# Designing an antibody Fv against a lipoyl-binding domain

The target is a lipoyl-binding domain-containing protein from Pseudomonadota.

Target sequence: MSDIKAVTMPKIGLTMEEGTIAAWQVAEGDTVAPGQHIVDVEIEKSTNEVEARAAGVLRRQVAEEGEVLPVGGLMAVIAPADAGDVEIDAFIRNFKPVETA

Starting Fv, with VH and VL each numbered sequentially: VH: DVQLQESGPSLVKPSQTLSLTCSVTGDSITSGLWSWIRKFPGNRLEYMGYVSVKGKTYYNPSLKSRISITRDTSKNQYYLDLNSVTTEDTATYYCANNAPYYWGQGTLVTVSA VL: DIVLTQSPATLSVTPGNSVSLSCRASQSVSYLFHWYQQKSHESPRLLIKYVNKRDSGIPSRFSGSGSGTDFTLSINSVETEDFGMYFCQQKVDYPITFGGGTKLEIK

A model of the two together, with the target as the first chain:
């Protein structure tokens, strides 16, 4: 049983529908802490910092720099270093955004 | 608005390298993912690969290292090289930006002796 | 690779009638799933993004639905301008794959 956490595209503005990965600040395999700046996202040409909300290892950078995602879209996965790759891959494959409101 | 335009030869001989250029206007290629996609006779689409904002590439394993995608940010262009082509590489080649994709006009490349 | 199977391969319809086009995935596919239209002599055009969101400028007669492995593009009251090829696409897992297409043609 692994504690897998999604890092998702935040809703920065009321009318925001999509954002772009501008720059990753951490790499796969890096340990991250809550509050740590882990990625920049671009929304309507404005860059916004995204922080980790959980401790763990950045096990997957799901979205590449330059990729466009909807609000709630999956950018990365934080999980324990010993979490299984198959379980993480299944989490990614089946991930669904909570939703835009 | 972003516009993409493919250019290059329309006829390539077997065993040669197919080389295409995508010229991009309305946005910088250092912003986004820049892809090549091809459509074979019979309407089958194949994703070929991309180059990213920092020059990182992804290539479809089906192309088995025959493919190279490069970019020139000073010209706002990116390129496809496909080595050792055969008649099975005959297709319409599209450049495309980001997903969900916005596509160029496409260029038909025929591989024939 | 995730295989996307579209059915039917060809769909003949009288303008004014409604149709549904099917795309079935070989594995569960999440929300990075899109539909494209390609008319004769044109490039593909994005119709529906993220399963069910129409792209800007797409008429409301087009809608998308589905989850898991089964996805549907619906066209209510087909117009003559709608004839052409329709492709589904997934971007959940690389390589990105497309369905084989459905040709929508006049009956």
């Amino acid at each position: 049983m692994s504690d897998i956490k999604a890092v998702t595209m935040p809703k920065i503005g009321l009318t925001m529908e999509e954002g772009t990965i501008a720059a990753w600040q951490v790499a796969e395999g890096d340990t991250v802490a809550p509050g740590q700046h882990i990625v920049d996202v671009e929304i309507e040409k404005s860059t916004n910092e995204v922080e980790a909300r959980a401790a763990g290892v950045l096990r997957r950078q799901v979205a590449e720099e330059g990729e466009v995602l909807p609000v709630g879209g999956l950018m990365a996965v934080i999980a324990p270093a010993d979490a299984g790759d198959v379980e993480i891959d299944a989490f990614i494959r089946n991930f669904k955004p909570v939703e835009t409101a | 608005d972003v516009q993409l335009q493919e250019s290059g030869p329309s006829l390539v001989k077997p065993s040669q390298t197919l080389s295409l250029t995508c010229s991009v206007t309305g946005d910088s290629i250092t912003s986004g993912l820049w892809s090549w996609i091809r459509k074979f006779p019979g309407n089958r689409l194949e994703y070929m690969g991309y180059v990213s904002v920092k020059g990182k590439t992804y290539y479809n394993p089906s192309l088995k290292s025959r493919i190279s995608i490069t970019r020139d940010t000073s010209k706002n262009q990116y390129y496809l090289d496909l080595n050792s082509v055969t008649t099975e590489d005959t297709a319409t080649y599209y450049c495309a930006n980001n997903a969900p994709y916005y596509w160029g006009q496409g260029t038909l490349v025929t591989v024939s002796a | 690779d995730i295989v996307l199977t579209q059915s039917p391969a060809t769909l003949s319809v009288t303008p004014g009638n409604s149709v549904s086009l099917s795309c079935r995935a070989s594995q569960s596919v999440s929300y990075l799933f899109h539909w494209y239209q390609q008319k004769s002599h044109e490039s593909p055009r994005l119709l529906i993004k993220y399963v069910n969101k129409r792209d800007s400028g797409i008429p409301s007669r087009f809608s998308g639905s589905g989850s898991g492995t089964d996805f549907t593009l619906s066209i209510n009251s087909v117009e003559t301008e709608d004839f052409g090829m329709y492709f589904c696409q997934q971007k959940v897992d690389y390589p990105i794959t497309f369905g084989g297409g459905t040709k929508l043609e006049i009956k």

Every structure and binding outcome here comes from prediction, and none has been measured.

## Step 1: VL S30D

Q: Is VL S30D predicted to compromise binding relative to the running best, the starting design?

A: Yes, severely. VL S30, in CDR-L1, only grazes target R93, F95 and K96. An aspartate might seem to suit those basic neighbours, but the variant cannot be placed reliably on the target. The spot may not tolerate a larger, charged group, though no contacts are available to confirm this.

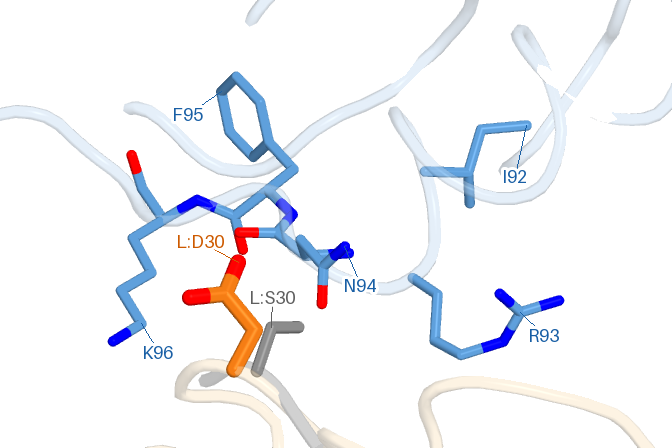
VL S30D laid onto the earlier pose near target R93, F95 and K96, with the old side chain gray, the new one orange and target residues blue. These views use one predicted model apiece and draw its polar contacts as dashes; the description keeps to bonds found in a majority of the models.

## Step 2: VH L33P

Q: Is the VH L33P variant expected to bind worse than the running best?

A: Yes, worse. VH L33, in CDR-H1, rests against target E64 and E67. Proline keeps E64 and touches E65 and G66, but gives up E67. Elsewhere, VL S30 gains a backbone hydrogen bond with target R93, while VL Y50 loses target E18. Proline's shorter reach and rigid backbone probably fit less well here.

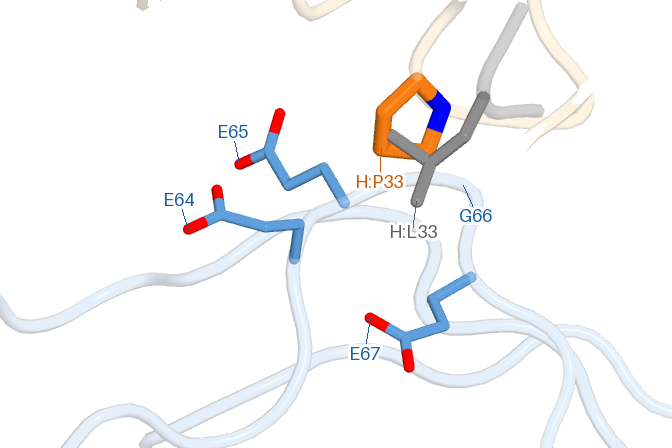
VH L33P beside target E64 to E67.

## Step 3: VL Y31R

Q: If VL Y31R went into the binder, would the modelled complex be more or less stable?

A: Much less stable. VL Y31, in CDR-L1, lies against target P70, G73, F95 and P97 and hydrogen-bonds to the backbone of L74. With arginine, no dependable pose emerges. A flexible, charged side chain is probably a poor substitute for a flat ring in this largely nonpolar patch.

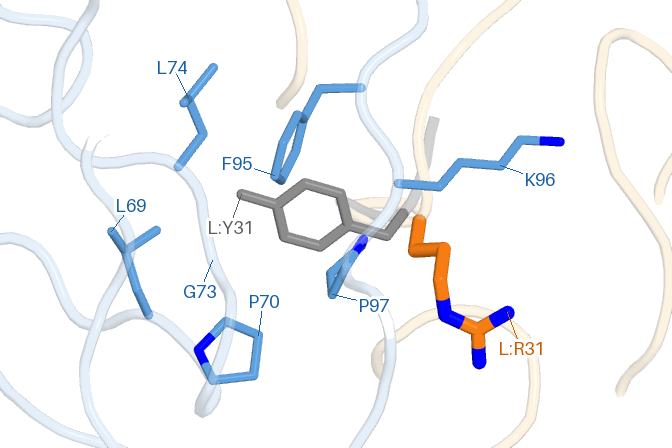
VL Y31R laid onto the earlier pose near target P70, G73, L74, F95 and P97.

## Step 4: VL V92E

Q: Does VL V92E compromise predicted binding?

A: No, it roughly matches the running best, which stays. VL V92, in CDR-L3, only brushes target R93. Glutamate brushes I92 and R93 without forming a salt bridge, so the opposite charge appears to go unused. VH S52 and VH V53 lose contact with target E64 and E65, respectively, at no evident net cost.

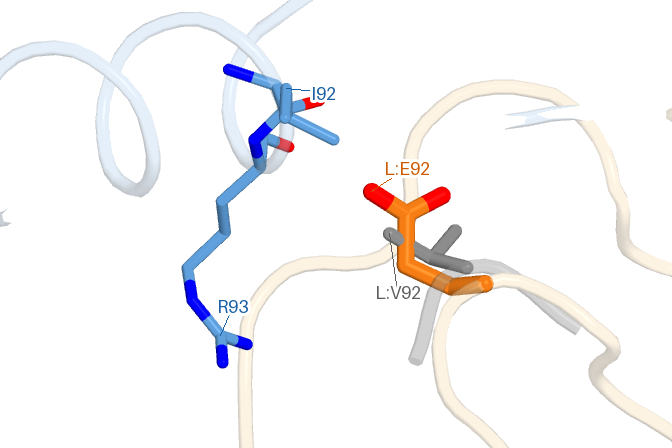
VL V92E beside target I92 and R93.

## Step 5: VL Y31W

Q: Is the VL Y31W variant predicted to be the worse binder?

A: Yes, worse. Tryptophan covers tyrosine's patch and also packs against target L69 and L74. However, its hydrogen bond goes to the backbone of target F95 instead of L74, and VL Y50 loses target E18. The broader contact does not help, which suggests that tyrosine's size and hydroxyl position matter.

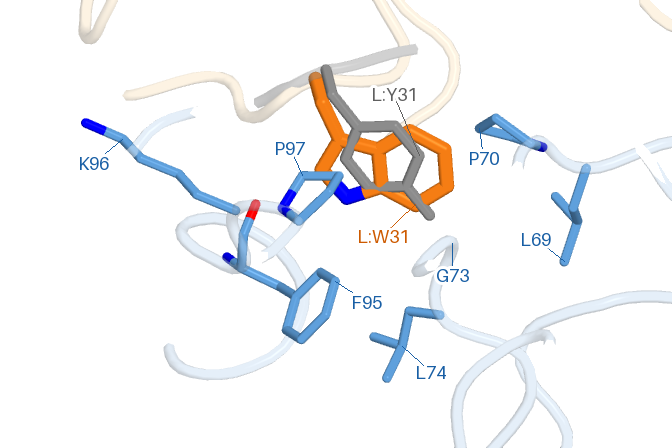
VL Y31W among target L69, P70, G73, L74, F95 and P97.

## Step 6: VH L33I

Q: With VH L33I, would the computed complex be more or less stable?

A: About equally stable, so leucine stays. Isoleucine keeps the contact with target E67 and trades E64 for G66, while VH K54 stops packing against target E65. A nonpolar side chain of the same size seems to serve just as well, despite its different branching.

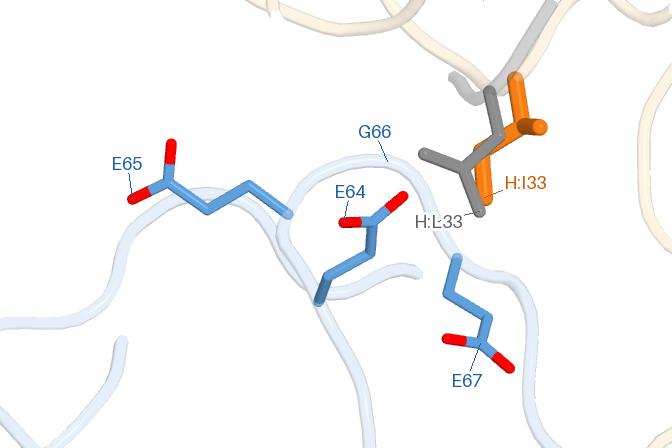
VH L33I beside target E64 to E67.

## Step 7: VH L33Y

Q: Is VH L33Y expected to compromise binding?

A: Yes, by a wide margin. Tyrosine retains leucine's contacts with target E64 and E67, adds G66 and hydrogen-bonds to E64. Meanwhile, VH S52 loses target E64 and VL Y50 loses target E18. The ring may be too bulky for the site, but the contacts do not explain so large a drop.

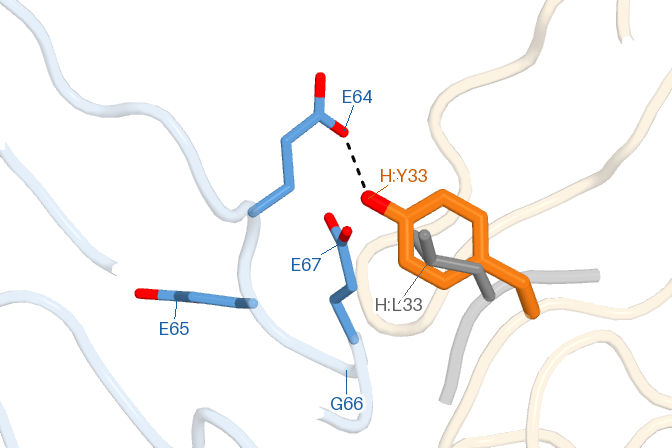
VH L33Y beside target E64 to E67.

## Step 8: VH L33E

Q: Is the VH L33E variant worse at binding in the prediction?

A: Yes, worse. Leucine's packing gives way to a negative charge close to target E64 and E67, making repulsion the likely cause. VH S52 and VL Y50 lose the same contacts as in step 7. Of the side chains tried here, medium-sized aliphatic ones fare best.

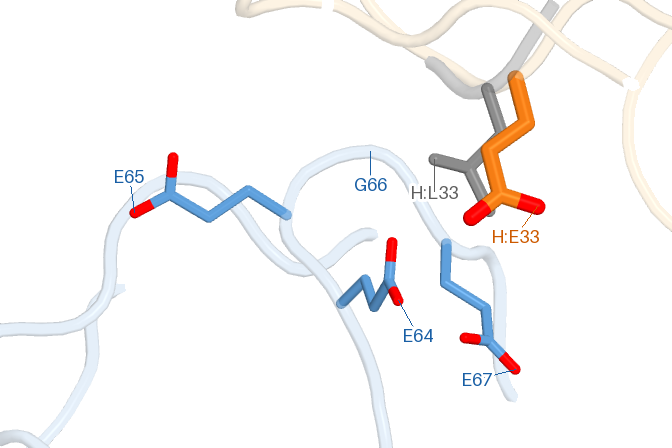
VH L33E near target E64 and E67.

## Step 9: VH Y50F and VL Y31M

Q: If VH Y50F and VL Y31M went in together, would the modelled complex be more or less stable?

A: Less stable. In CDR-H2, phenylalanine packs against target E64 as tyrosine does. Methionine at VL 31 keeps target P70 and P97 but loses G73, F95 and the hydrogen bond to L74. New contacts from VH L33 to target G66 and VL L32 to target P70 evidently do not compensate. The missing ring at VL 31 is a plausible cause, but neither mutation is tested alone.

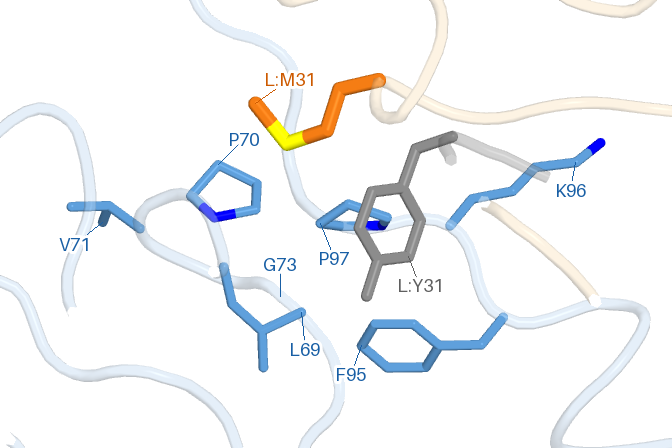
VL Y31M near target P70, G73, F95 and P97.

## Step 10: VL V92L

Q: Is VL V92L predicted to compromise binding relative to the running best?

A: No, it's an improvement and becomes the running best. Where valine only grazes target R93, the longer leucine packs against it, probably using the arginine's hydrocarbon stem. VL S28 gains hydrogen bonds with R93, and VH K56 packs against target E64. VH S52 loses target E64 and VL Y50 loses target E18 here too, so those losses alone are unlikely to explain the earlier setbacks.

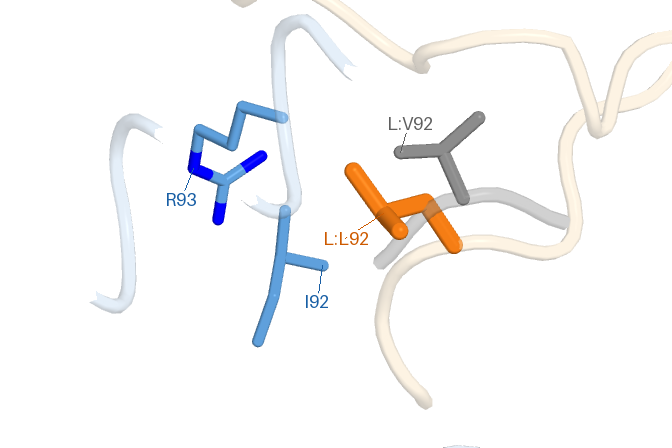
VL V92L beside target I92 and R93.

## Step 11: VL Y94K

Q: Is the VL Y94K variant expected to bind worse than the running best?

A: No, it's better, and it is carried forward with VL V92L. VL Y94, in CDR-L3, has no consistent contact with the target, whereas lysine forms a salt bridge with target E64. VH Y101 also gains a hydrogen bond to target E18. These gains appear to outweigh the packing that VH K54, VH K56 and VL K91 lose along the target's acidic E64 to E67 stretch.

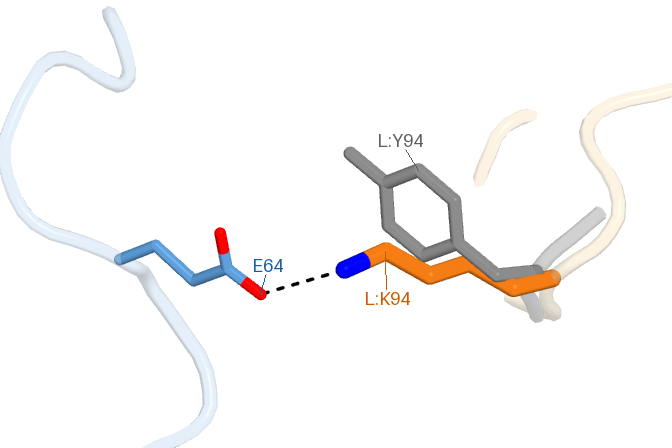
VL Y94K beside target E64.

## Step 12: VL S28R

Q: Would VL S28R make the predicted complex more or less stable?

A: It would be about equally stable, so serine stays. VL S28, in CDR-L1, packs against target R93 and hydrogen-bonds with it through both its backbone and its side chain. Arginine keeps the bond from its own backbone but moves its side-chain bonding and packing to target N94. The exchange appears to be even.

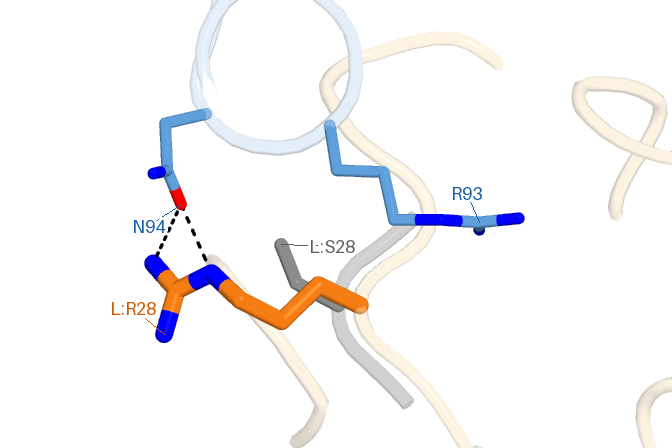
VL S28R beside target R93 and N94.

## Step 13: VL Y50I

Q: Does VL Y50I compromise binding in the model?

A: Yes, it does. In the running best, VL Y50 of CDR-L2 packs against target P70 and hydrogen-bonds to the backbone of V68. Isoleucine keeps the P70 contact but has no hydroxyl to make that bond. Nonpolar packing alone seems to fall short of what tyrosine offers.

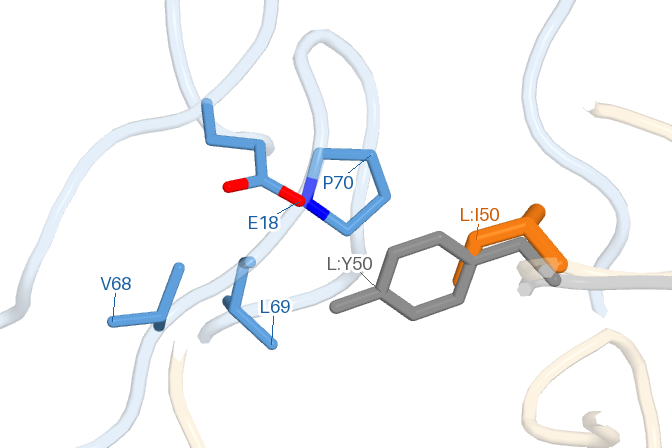
VL Y50I near target V68 and P70.

## Step 14: VL S30A

Q: Is the VL S30A variant predicted to bind worse?

A: No, they're comparable, and serine stays. VL S30 now packs against target R93, shares a backbone-to-backbone hydrogen bond with it, and bonds to the backbone of target F95. Alanine gives up only the F95 bond. Together with step 1, this suggests that a small, uncharged residue matters more than the hydroxyl.

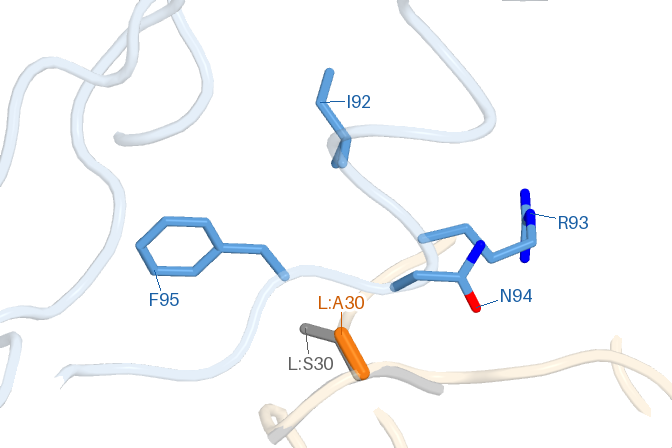
VL S30A beside target R93 and F95.

## Step 15: VL V29S and VL Y31R

Q: With VL V29S and VL Y31R, would the computed complex be more or less stable?

A: Far less stable. In CDR-L1, VL V29 has only a glancing contact with target R93, while VL Y31 still covers the patch around target P70 and F95. The double mutant has no trustworthy pose. VL Y31R alone has the same effect in step 3, so it is the likely cause, and the role of VL V29S remains unknown.

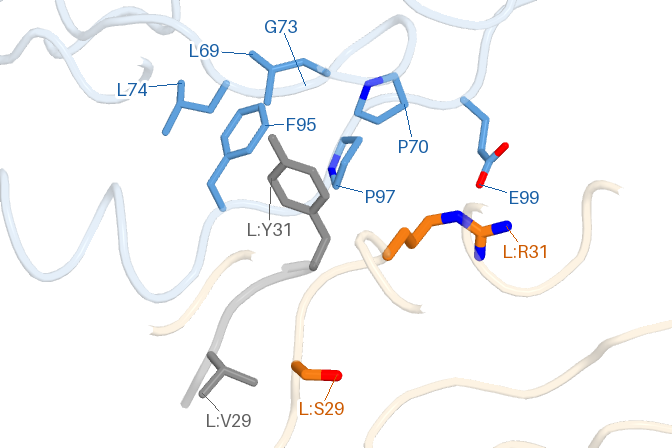
VL Y31R and VL V29S, with target P70, G73, L74, F95 and P97.

## Step 16: VL Q27K

Q: Is VL Q27K expected to compromise binding?

A: No, it roughly matches the running best and is not kept. VL Q27, in CDR-L1, now makes only slight contact with target R93. Lysine packs against that arginine but brings a positive charge close to it. The added contact and the repulsion may cancel, or the position may simply contribute little.

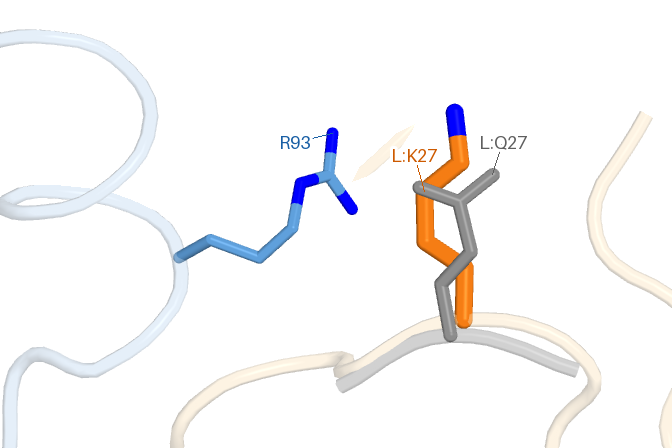
VL Q27K beside target R93.

## Step 17: VH V53P and VL I96S

Q: Is the variant with VH V53P and VL I96S predicted to bind worse than the running best?

A: No, it's better, and both mutations are carried forward. In CDR-H2, proline keeps valine's contact with target E65 and adds G66. VL 96, in CDR-L3, makes no lasting target contact as either isoleucine or serine. VH Y50 and VH K54 regain packing against target E64 and E65, respectively, while VL K91 loses its salt bridge with target E67. Proline may steady its loop, or serine may act indirectly, but the credit cannot be divided.

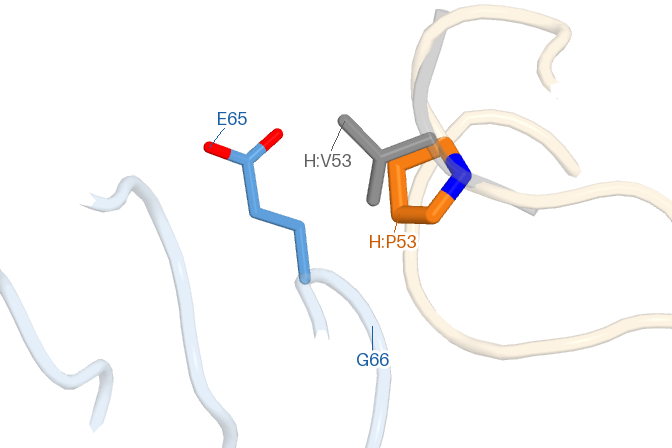
VH V53P beside target E65 and G66.

## Step 18: VH N98P

Q: If VH N98P went into the binder, would the modelled complex be more or less stable?

A: About equally stable, so asparagine stays. VH N98, in CDR-H3, rests against target V68, whereas proline makes no persistent contact. VH Y101 also stops packing against target E18 and V68. The unchanged outcome suggests that this packing contributes little.

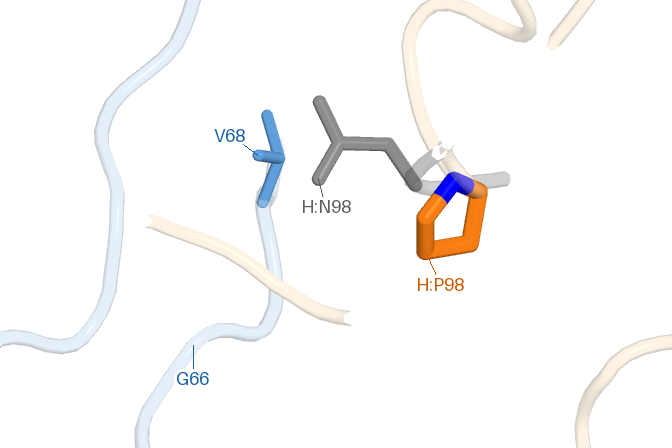
VH N98P near target G66 and V68.

## The best design

The best design comes from step 17 and carries VH V53P, VL V92L, VL Y94K and VL I96S. It is predicted to bind far better than the starting design, with a confidently modelled interface.

Final sequences: VH: DVQLQESGPSLVKPSQTLSLTCSVTGDSITSGLWSWIRKFPGNRLEYMGYVSPKGKTYYNPSLKSRISITRDTSKNQYYLDLNSVTTEDTATYYCANNAPYYWGQGTLVTVSA VL: DIVLTQSPATLSVTPGNSVSLSCRASQSVSYLFHWYQQKSHESPRLLIKYVNKRDSGIPSRFSGSGSGTDFTLSINSVETEDFGMYFCQQKLDKPSTFGGGTKLEIK

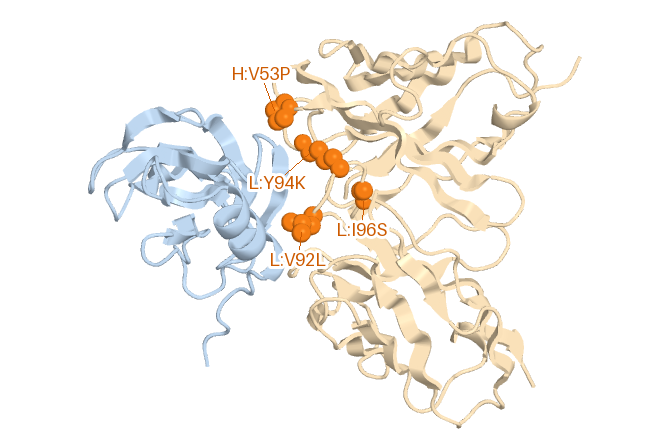
The whole final complex, with the target pale blue, the binder pale orange and side chains that differ from the start as orange spheres.

## What this target wants from a binder

The predictions favor tyrosine at VL 31, covering target P70, G73, F95 and P97 and bonding to the L74 backbone. They also favor tyrosine at VL 50, which pairs P70 packing with a bond to the target's V68 backbone.

Around target R93, they favor leucine at VL 92 and a small, uncharged residue at VL 30, with backbone hydrogen bonds from VL 28 and VL 30. VL 27 and VL 28 tolerate the substitutions tried.

Along target E64 to E67, they favor leucine or isoleucine at VH 33 and lysine at VL 94, with VH K54 bridging to E65. Proline at VH 53 is supported only together with serine at VL 96.

The models argue against arginine or tryptophan at VL 31, aspartate at VL 30, isoleucine at VL 50, and proline, tyrosine or glutamate at VH 33. Extra bulk or a nearby opposite charge does not by itself improve predicted binding.